Researcher: The target is DNA recombination-mediator protein A from Actinomycetota: MTVIAVTGHMDLTEESVTLVRDTLTALLADHADNGLTGVSCIAKGADAIFADAVLSAGGQLVVVVPSADYRQTKVKPDYAEEFDRLHRAATEVVVMPHAEANREAYEAANEELLRRADLLFAVWDGQPGNGRGGTADTVSGARAAGLPVTIVWPDGAARKSR

The starting nanobody is: QVQLVESGGGVVQPGRSLRLSCAASGSLFDFFAMGWYRQAPGKQRELVASIGSSGGSTNYADSVKGRFTISRDNSKNTMYLQMNSLKPEDTAVYYCYADPVIISASSRLAGGTYWGQGTQVTVSS

Backbone model:
Amino acid sequence: MTVIAVTGHMDLTEESVTLVRDTLTALLADHADNGLTGVSCIAKGADAIFADAVLSAGGQLVVVVPSADYRQTKVKPDYAEEFDRLHRAATEVVVMPHAEANREAYEAANEELLRRADLLFAVWDGQPGNGRGGTADTVSGARAAGLPVTIVWPDGAARKSR
Amino acid sequence: QVQLVESGGGVVQPGRSLRLSCAASGSLFDFFAMGWYRQAPGKQRELVASIGSSGGSTNYADSVKGRFTISRDNSKNTMYLQMNSLKPEDTAVYYCYADPVIISASSRLAGGTYWGQGTQVTVSS
């Protein structure tokens, strides 16, 4: 049984989605024979791509929701159907004990991901963080805690130019 | 398998300089993002500096900005940390690390972070 958590960018280019999905699929195949559990907050972008790849590999999905109000306040209509599909496919859903999706709630969710994981996949361009609770912060926390990190940034991957 | 070996630590007076080196064994150095963490007694490891696989992207902890410079020479499989204007609070064991960067679906380097054994830096009057 291997537990893999994900962190990563939400604003991947369309070309990057395909590259990241193919790369994650190949990486997860190395773990599928011995039992695979993926842990994801299932945000749009890297989190969702990872969650879908875990399910496609025959793994179990654990969803971590940062707050009780997250679905209503942070999941936009264009992503809501996919969020709900991944949420329903999870074998476990953990709702962090926060009423509102704020900085403390995101930090708690990230800590829960790191607590559960044997390995962190970071879909990350390597740049310093420009926001609290983002990809760079999660990678820094993983390293500080001694959690192994693999950076997933295939050749040609990019964030949206805005 | 990658092995990381630090060197350049020692005991120095405040205000002096040291240069740490981290030499990597193996032929795949170009596929690692690298950096330095430090750990003082009784404290958690903290980031000091990081550098991308090509050397173009650097990041520093606020406590060392302007005093420390990270660099890498991929032809020598070596990363460096130049530490100027050292202070007693810089006293720690310094560890280099390397994270694999997966650049294609066929990569076989999907392991996790590699760490060196650490080198002691002591800044004392």

Modeller: All structures and outcomes here are computed predictions, unconfirmed by experiment.

Researcher: Numbering sequentially along each chain, what does Thr113Ser do in the binder's CDR3?

Modeller: It is computed to be strongly unfavorable. Thr113 hydrogen-bonds to the backbone of target Val149, and with serine the binder cannot be placed reliably. Serine keeps the hydroxyl, so threonine's methyl branch may matter for orienting that group or keeping the backbone extended. The starting design remains the baseline.

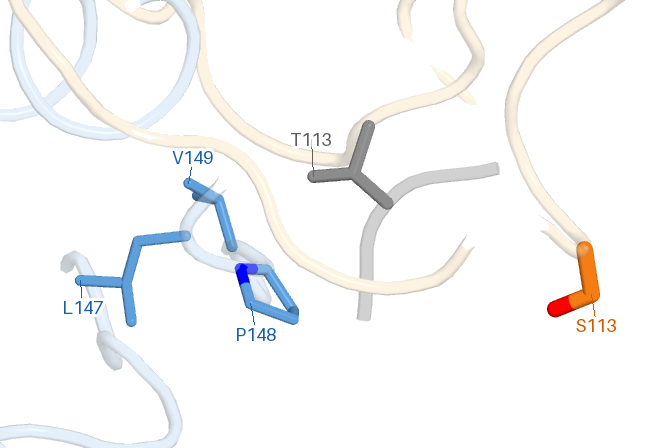
Thr113Ser overlaid on the baseline pose, with the old side chain gray, the new one orange, and target Leu147, Pro148 and Val149 blue. These views use one predicted model apiece and draw its polar contacts as dashes; only those that persist from model to model count as bonds in the text.

Researcher: What about Arg108Lys, also in CDR3?

Modeller: That replacement is expected to help, and it enters the baseline. Lysine keeps the positive charge with a smaller end group. Neither residue has a lasting contact with the target, so the contacts do not explain the gain.

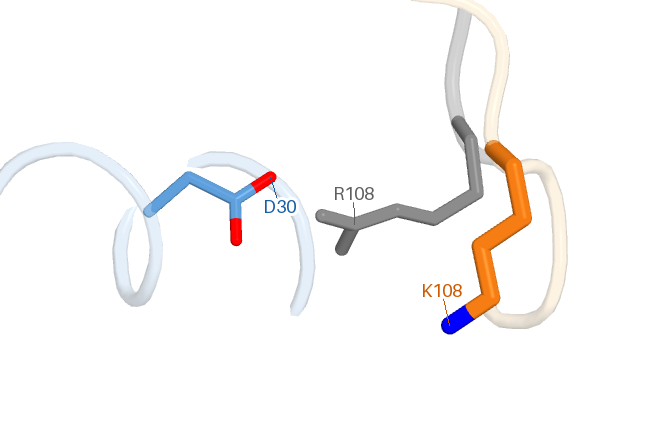
Arg108Lys with target Asp30.

Researcher: How does Asn59Leu/Tyr97Trp fare, spanning CDR2 and CDR3?

Modeller: It is expected to hurt badly and is dropped. In the baseline, Asn59 rests against target Pro128, while Tyr97 lies against target Arg143 and hydrogen-bonds to it. The candidate has no dependable docking arrangement. Tryptophan removes the hydroxyl and adds bulk, and leucine removes a polar amide, so either or both could be responsible.

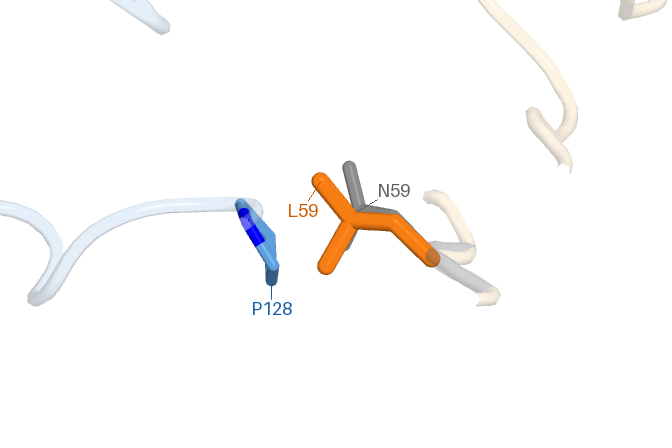
Asn59Leu overlaid on the baseline pose, with target Pro128.

Researcher: And Phe31Tyr/Ile103Pro, in CDR1 and CDR3?

Modeller: The pair is computed to be favorable, and both join Lys108 in the baseline. Binder position 31 has no persistent target contact before or after. Pro103 gives up isoleucine's packing against target Asp155 but keeps the backbone hydrogen bond to it. Elsewhere, the backbone of binder Ala105 gains a hydrogen bond to target Thr23, while binder Ser57 loses one to the backbone of target Gly126. Proline may stiffen CDR3 in a suitable shape, though neither replacement can be credited alone.

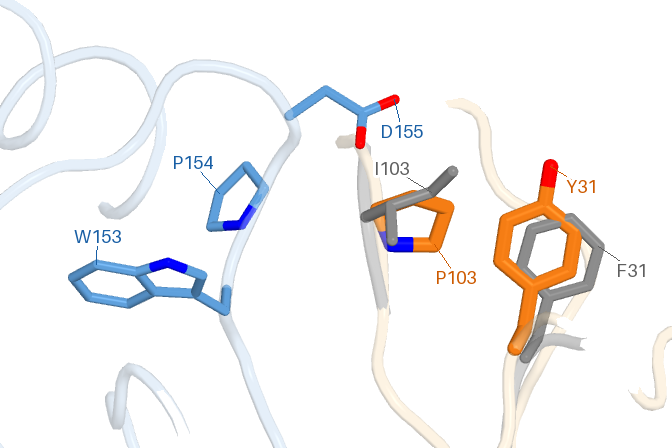
Phe31Tyr/Ile103Pro with target Trp153, Pro154 and Asp155.

Researcher: What happens with Gly111Leu in CDR3?

Modeller: It is computed to be highly unfavorable, so glycine stays. The backbone of Gly111 hydrogen-bonds to target Thr150, and with leucine no trustworthy complex emerges. Glycine needs little room and allows unusual backbone angles, either of which might matter beside this target strand.

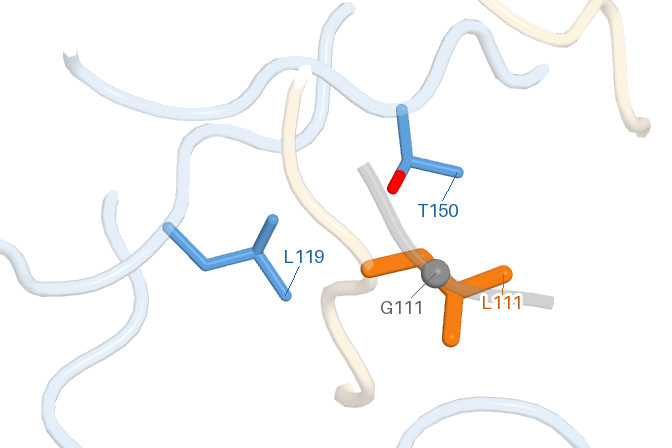
Gly111Leu overlaid on the baseline pose, with target Leu119 and Thr150.

Researcher: How about Asp99Glu, near the start of CDR3?

Modeller: This is expected to hurt greatly, and the baseline stands. Asp99 forms a salt bridge with target Arg143 and nestles against target Val149 and Ile151. Glutamate has the same charge, yet the binder's position becomes uncertain. Its extra methylene probably carries the carboxylate beyond the spot where it fits.

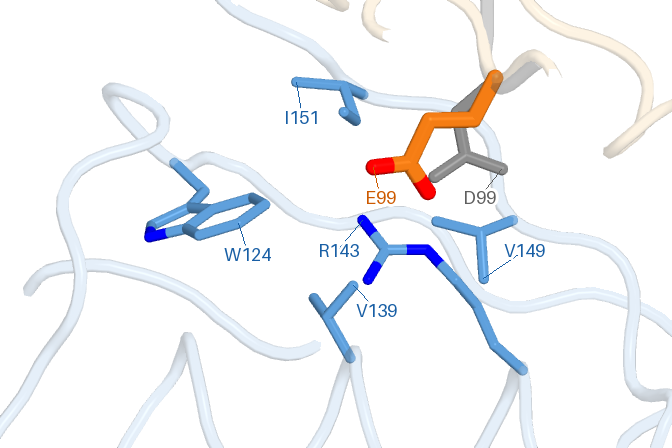
Asp99Glu overlaid on the baseline pose, with target Arg143, Val149 and Ile151.

Researcher: What of the CDR3 combination Asp99Glu/Ala105Pro?

Modeller: It too is computed to be strongly unfavorable and is set aside. Besides altering the salt-bridging aspartate, it changes Ala105, which touches target Asp22 and hydrogen-bonds through its backbone to target Thr23. No reliable placement results. Glutamate alone already does that, so this says little about proline.

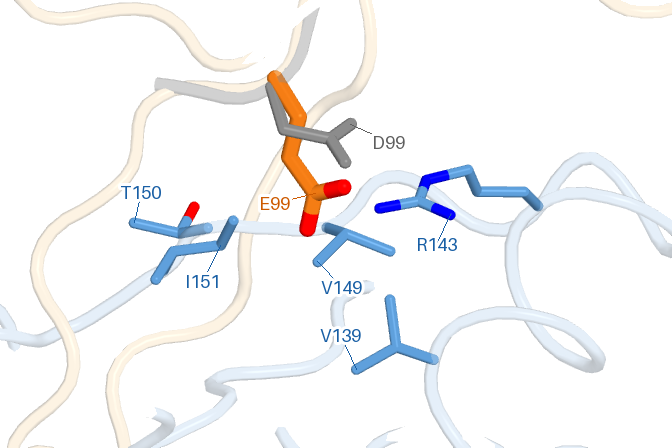
Asp99Glu overlaid on the baseline pose, with target Val139, Arg143 and Ile151.

Researcher: And Ala105Pro/Gly111Leu, in the same loop?

Modeller: That candidate is expected to hurt severely, leaving the baseline unchanged. Ala105 meets the target helix at Asp22 and Thr23, and Gly111 meets the target strand at Thr150, but the new complex is too uncertain to read. Leucine alone is similarly damaging and could account for the result.

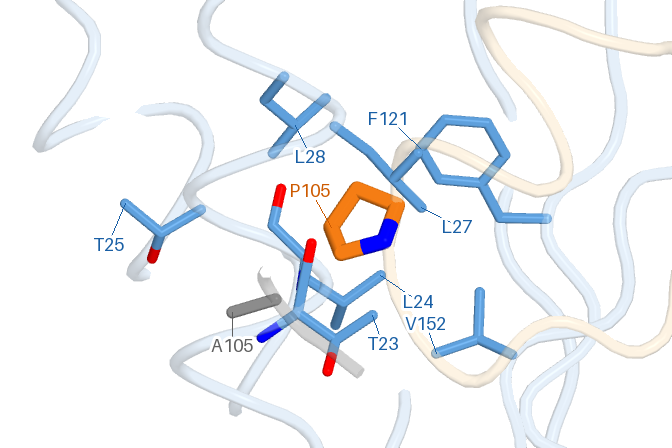
Ala105Pro overlaid on the baseline pose, with target Thr23, Leu27 and Val152.

Researcher: What does Ala33Leu do in CDR1?

Modeller: It is computed to be about neutral and is not carried forward. Alanine only grazes target Ile151, whereas leucine reaches far enough to lie against both Ile151 and Trp124 of the target. These hydrophobic partners suit leucine chemically, but the added contact brings no clear predicted gain.

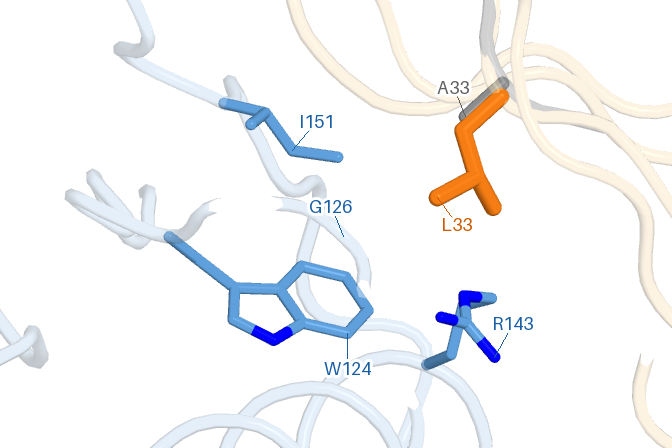
Ala33Leu with target Trp124 and Ile151.

Researcher: What if the candidate is Ala33Leu/Gly111Leu?

Modeller: It is computed to be unfavorable, though less so than Gly111Leu alone, and is not kept. Leu33 again reaches target Trp124 and Ile151. Leu111 trades glycine's backbone hydrogen bond for packing against target Leu119, Phe121 and Thr150. The backbone of binder Gly112 now bonds to that threonine, and binder Thr113 loses its backbone pairing with target Val149. Leucine can therefore fit in this setting, but apparently by disturbing the loop's alignment with the strand.

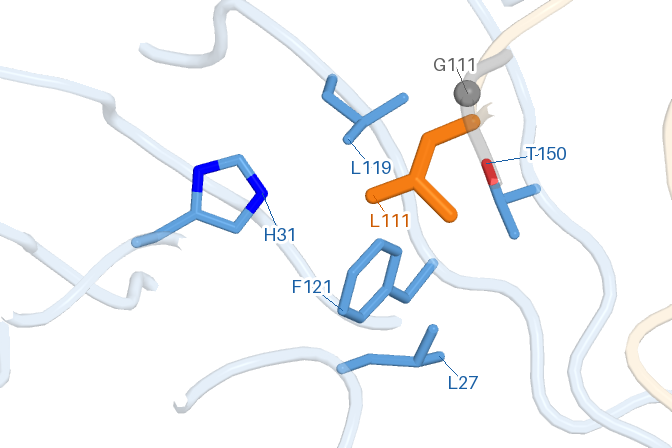
Gly111Leu with target Leu119, Phe121 and Thr150.

Researcher: And Ala33Leu/Ala105Pro?

Modeller: It is expected to make little difference, so the baseline keeps both alanines. Leu33 contacts target Trp124 and Ile151 as before. Pro105 sits against target Asp22 and Thr23 without alanine's hydrogen bond, consistent with proline lacking a backbone NH. Since Ala33Leu alone is neutral, proline seems tolerated here, perhaps because packing offsets the lost bond.

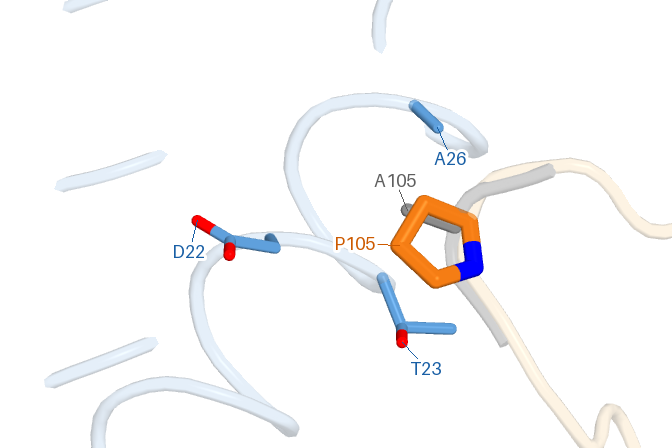
Ala105Pro with target Asp22, Thr23 and Ala26.

Researcher: How does Tyr97Val/Gly111Pro turn out, on opposite sides of CDR3?

Modeller: The pair is computed to be very unfavorable and is discarded. Tyr97 and Gly111 ordinarily hydrogen-bond to target Arg143 and Thr150, respectively, and this candidate finds no convincing position. Valine lacks tyrosine's ring and hydroxyl, while proline constrains the backbone. This result cannot separate their effects.

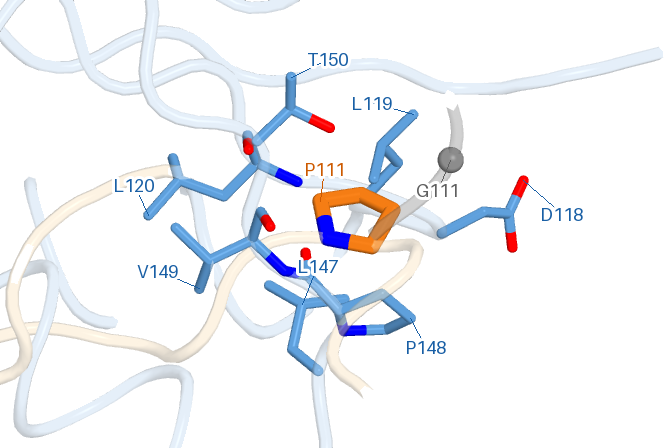
Gly111Pro overlaid on the baseline pose, with target Leu119, Val149 and Thr150.

Researcher: What about Ile102Asp/Gly111Leu, both in CDR3?

Modeller: Together they are expected to hurt a great deal, and neither is adopted. Ile102 fits against target Thr23, Leu27 and Thr150, while its backbone pairs with target Ile151 and Trp153. The candidate's docking is unresolved. Burying a charge beside a leucine is plausibly costly, but Gly111Leu is damaging enough alone to hide aspartate's effect.

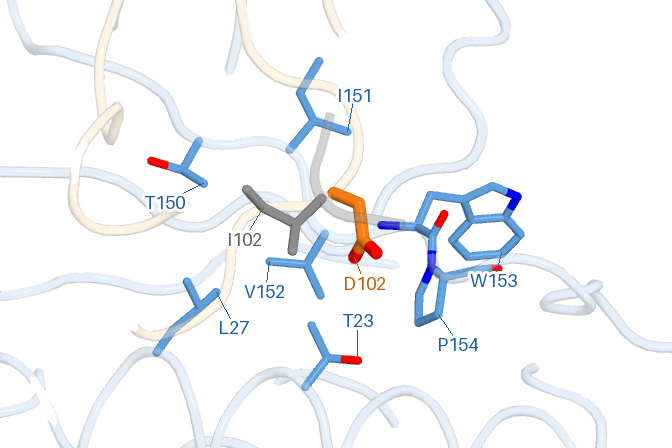
Ile102Asp overlaid on the baseline pose, with target Thr23, Leu27 and Thr150.

Researcher: And Gly111Pro by itself?

Modeller: It is computed to be strongly unfavorable, so glycine stays. Where glycine bonds to target Thr150, proline leaves no credible complex to inspect. As with leucine, the likely problem is a backbone that cannot hold glycine's arrangement. This replacement could explain the Tyr97Val/Gly111Pro result, leaving valine's own effect unknown.

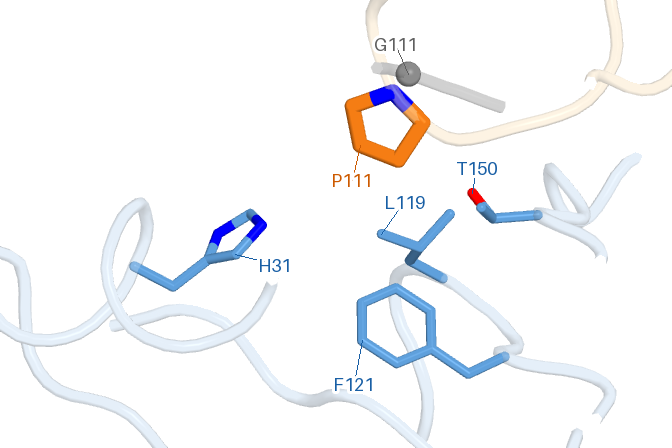
Gly111Pro overlaid on the baseline pose, with target Leu119, Phe121 and Thr150.

Researcher: What comes of Pro100Thr/Ile102Tyr in CDR3?

Modeller: It is expected to hurt severely, and the baseline holds. Pro100 and Ile102 both lean on target Thr150 and pair through their backbones with target Ile151. With both replaced, the binder has no well-defined placement. Threonine may loosen this segment, or tyrosine may crowd target Thr23 and Leu27, but neither effect is isolated.

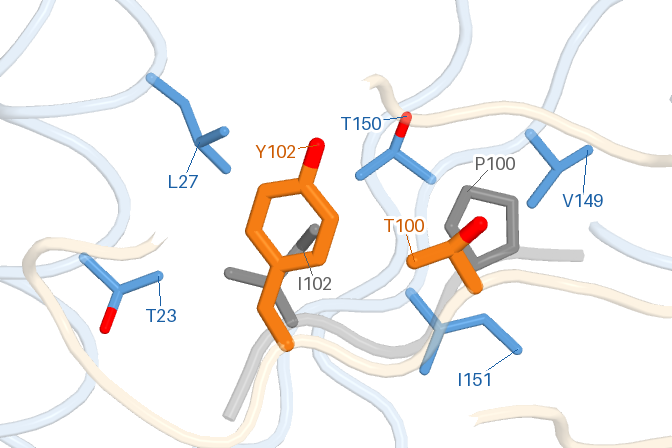
Pro100Thr/Ile102Tyr with target Thr23, Leu27, Thr150 and Ile151.

Researcher: And Pro100Met/Pro103Ile, along the same stretch?

Modeller: This candidate is computed to be highly unfavorable, so both prolines remain. Their backbones bond to target Ile151 and Asp155, respectively, and without them the modelled complex is unreliable. Ile103 makes the Asp155 bond in the starting design, so suspicion falls mainly on Pro100Met, perhaps through lost rigidity, although it is not tested alone.

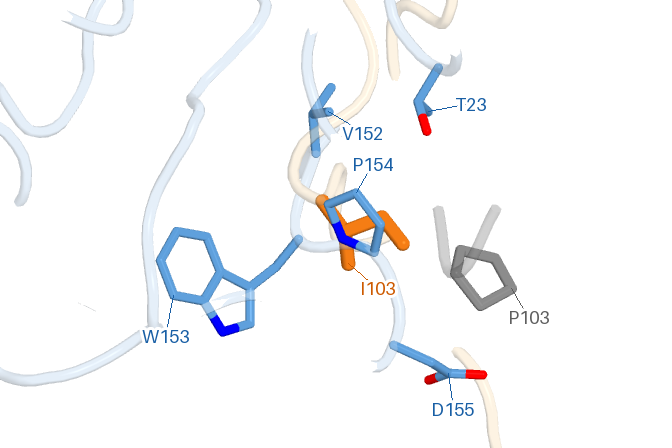
Pro103Ile overlaid on the baseline pose, with target Trp153, Pro154 and Asp155.

Researcher: What does Ser57Pro do in CDR2?

Modeller: It is expected to hurt, and serine is retained. In the baseline, Ser57 only brushes target Gly126 and Gln127, while proline settles against Gln127. That added contact does not explain the decline; proline may instead strain the CDR2 backbone.

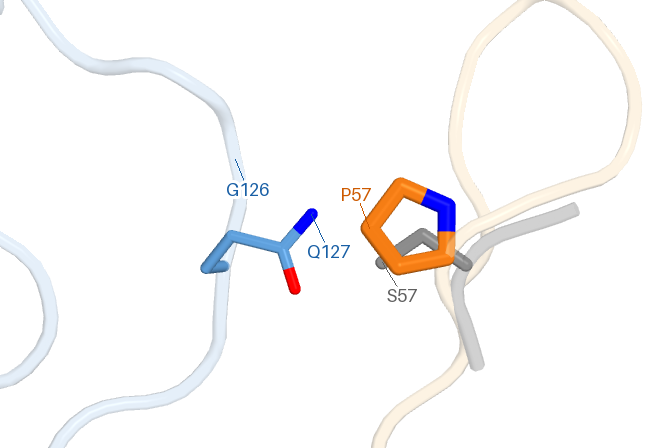
Ser57Pro with target Gly126 and Gln127.

Researcher: Which design comes out best overall?

Modeller: The one carrying Phe31Tyr/Ile103Pro/Arg108Lys, computed to be far more favorable than the start: QVQLVESGGGVVQPGRSLRLSCAASGSLFDYFAMGWYRQAPGKQRELVASIGSSGGSTNYADSVKGRFTISRDNSKNTMYLQMNSLKPEDTAVYYCYADPVIPSASSKLAGGTYWGQGTQVTVSS

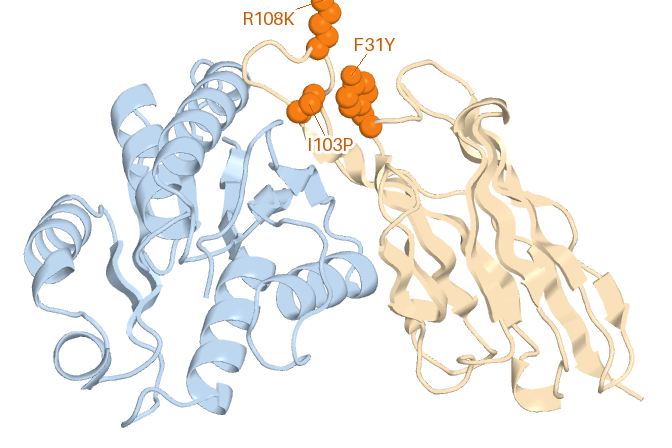
The whole final complex, with the target pale blue, the binder pale orange, and the Phe31Tyr/Ile103Pro/Arg108Lys side chains as orange spheres.

Researcher: What does this target want from a binder?

Modeller: The predictions favor a CDR3 whose backbone hydrogen-bonds along the target segment from Val149 to Asp155, using binder Pro100, Ile102, Pro103, Gly111 and Thr113. Single replacements argue most directly for glycine at 111 and branched threonine at 113. Rigid prolines at 100 and 103, and a medium-sized hydrophobic side chain at 102 facing target Leu27, also appear suitable, though that evidence comes from paired replacements.

The other modelled anchor is target Arg143. It favors a short acidic partner, binder Asp99, and is flanked by the binder's aromatic Tyr97 and framework Tyr37 and Trp115. Binder Tyr31 and Lys108 belong to the best design without any evident contact role, while leucine at 33 is tolerated, alone or with proline at 105.

The predictions argue against lengthening binder Asp99, trimming Thr113 to serine, putting leucine or proline at 111, or putting proline at 57. They favor preserving the backbone pairing and salt bridge geometry over adding hydrophobic contact.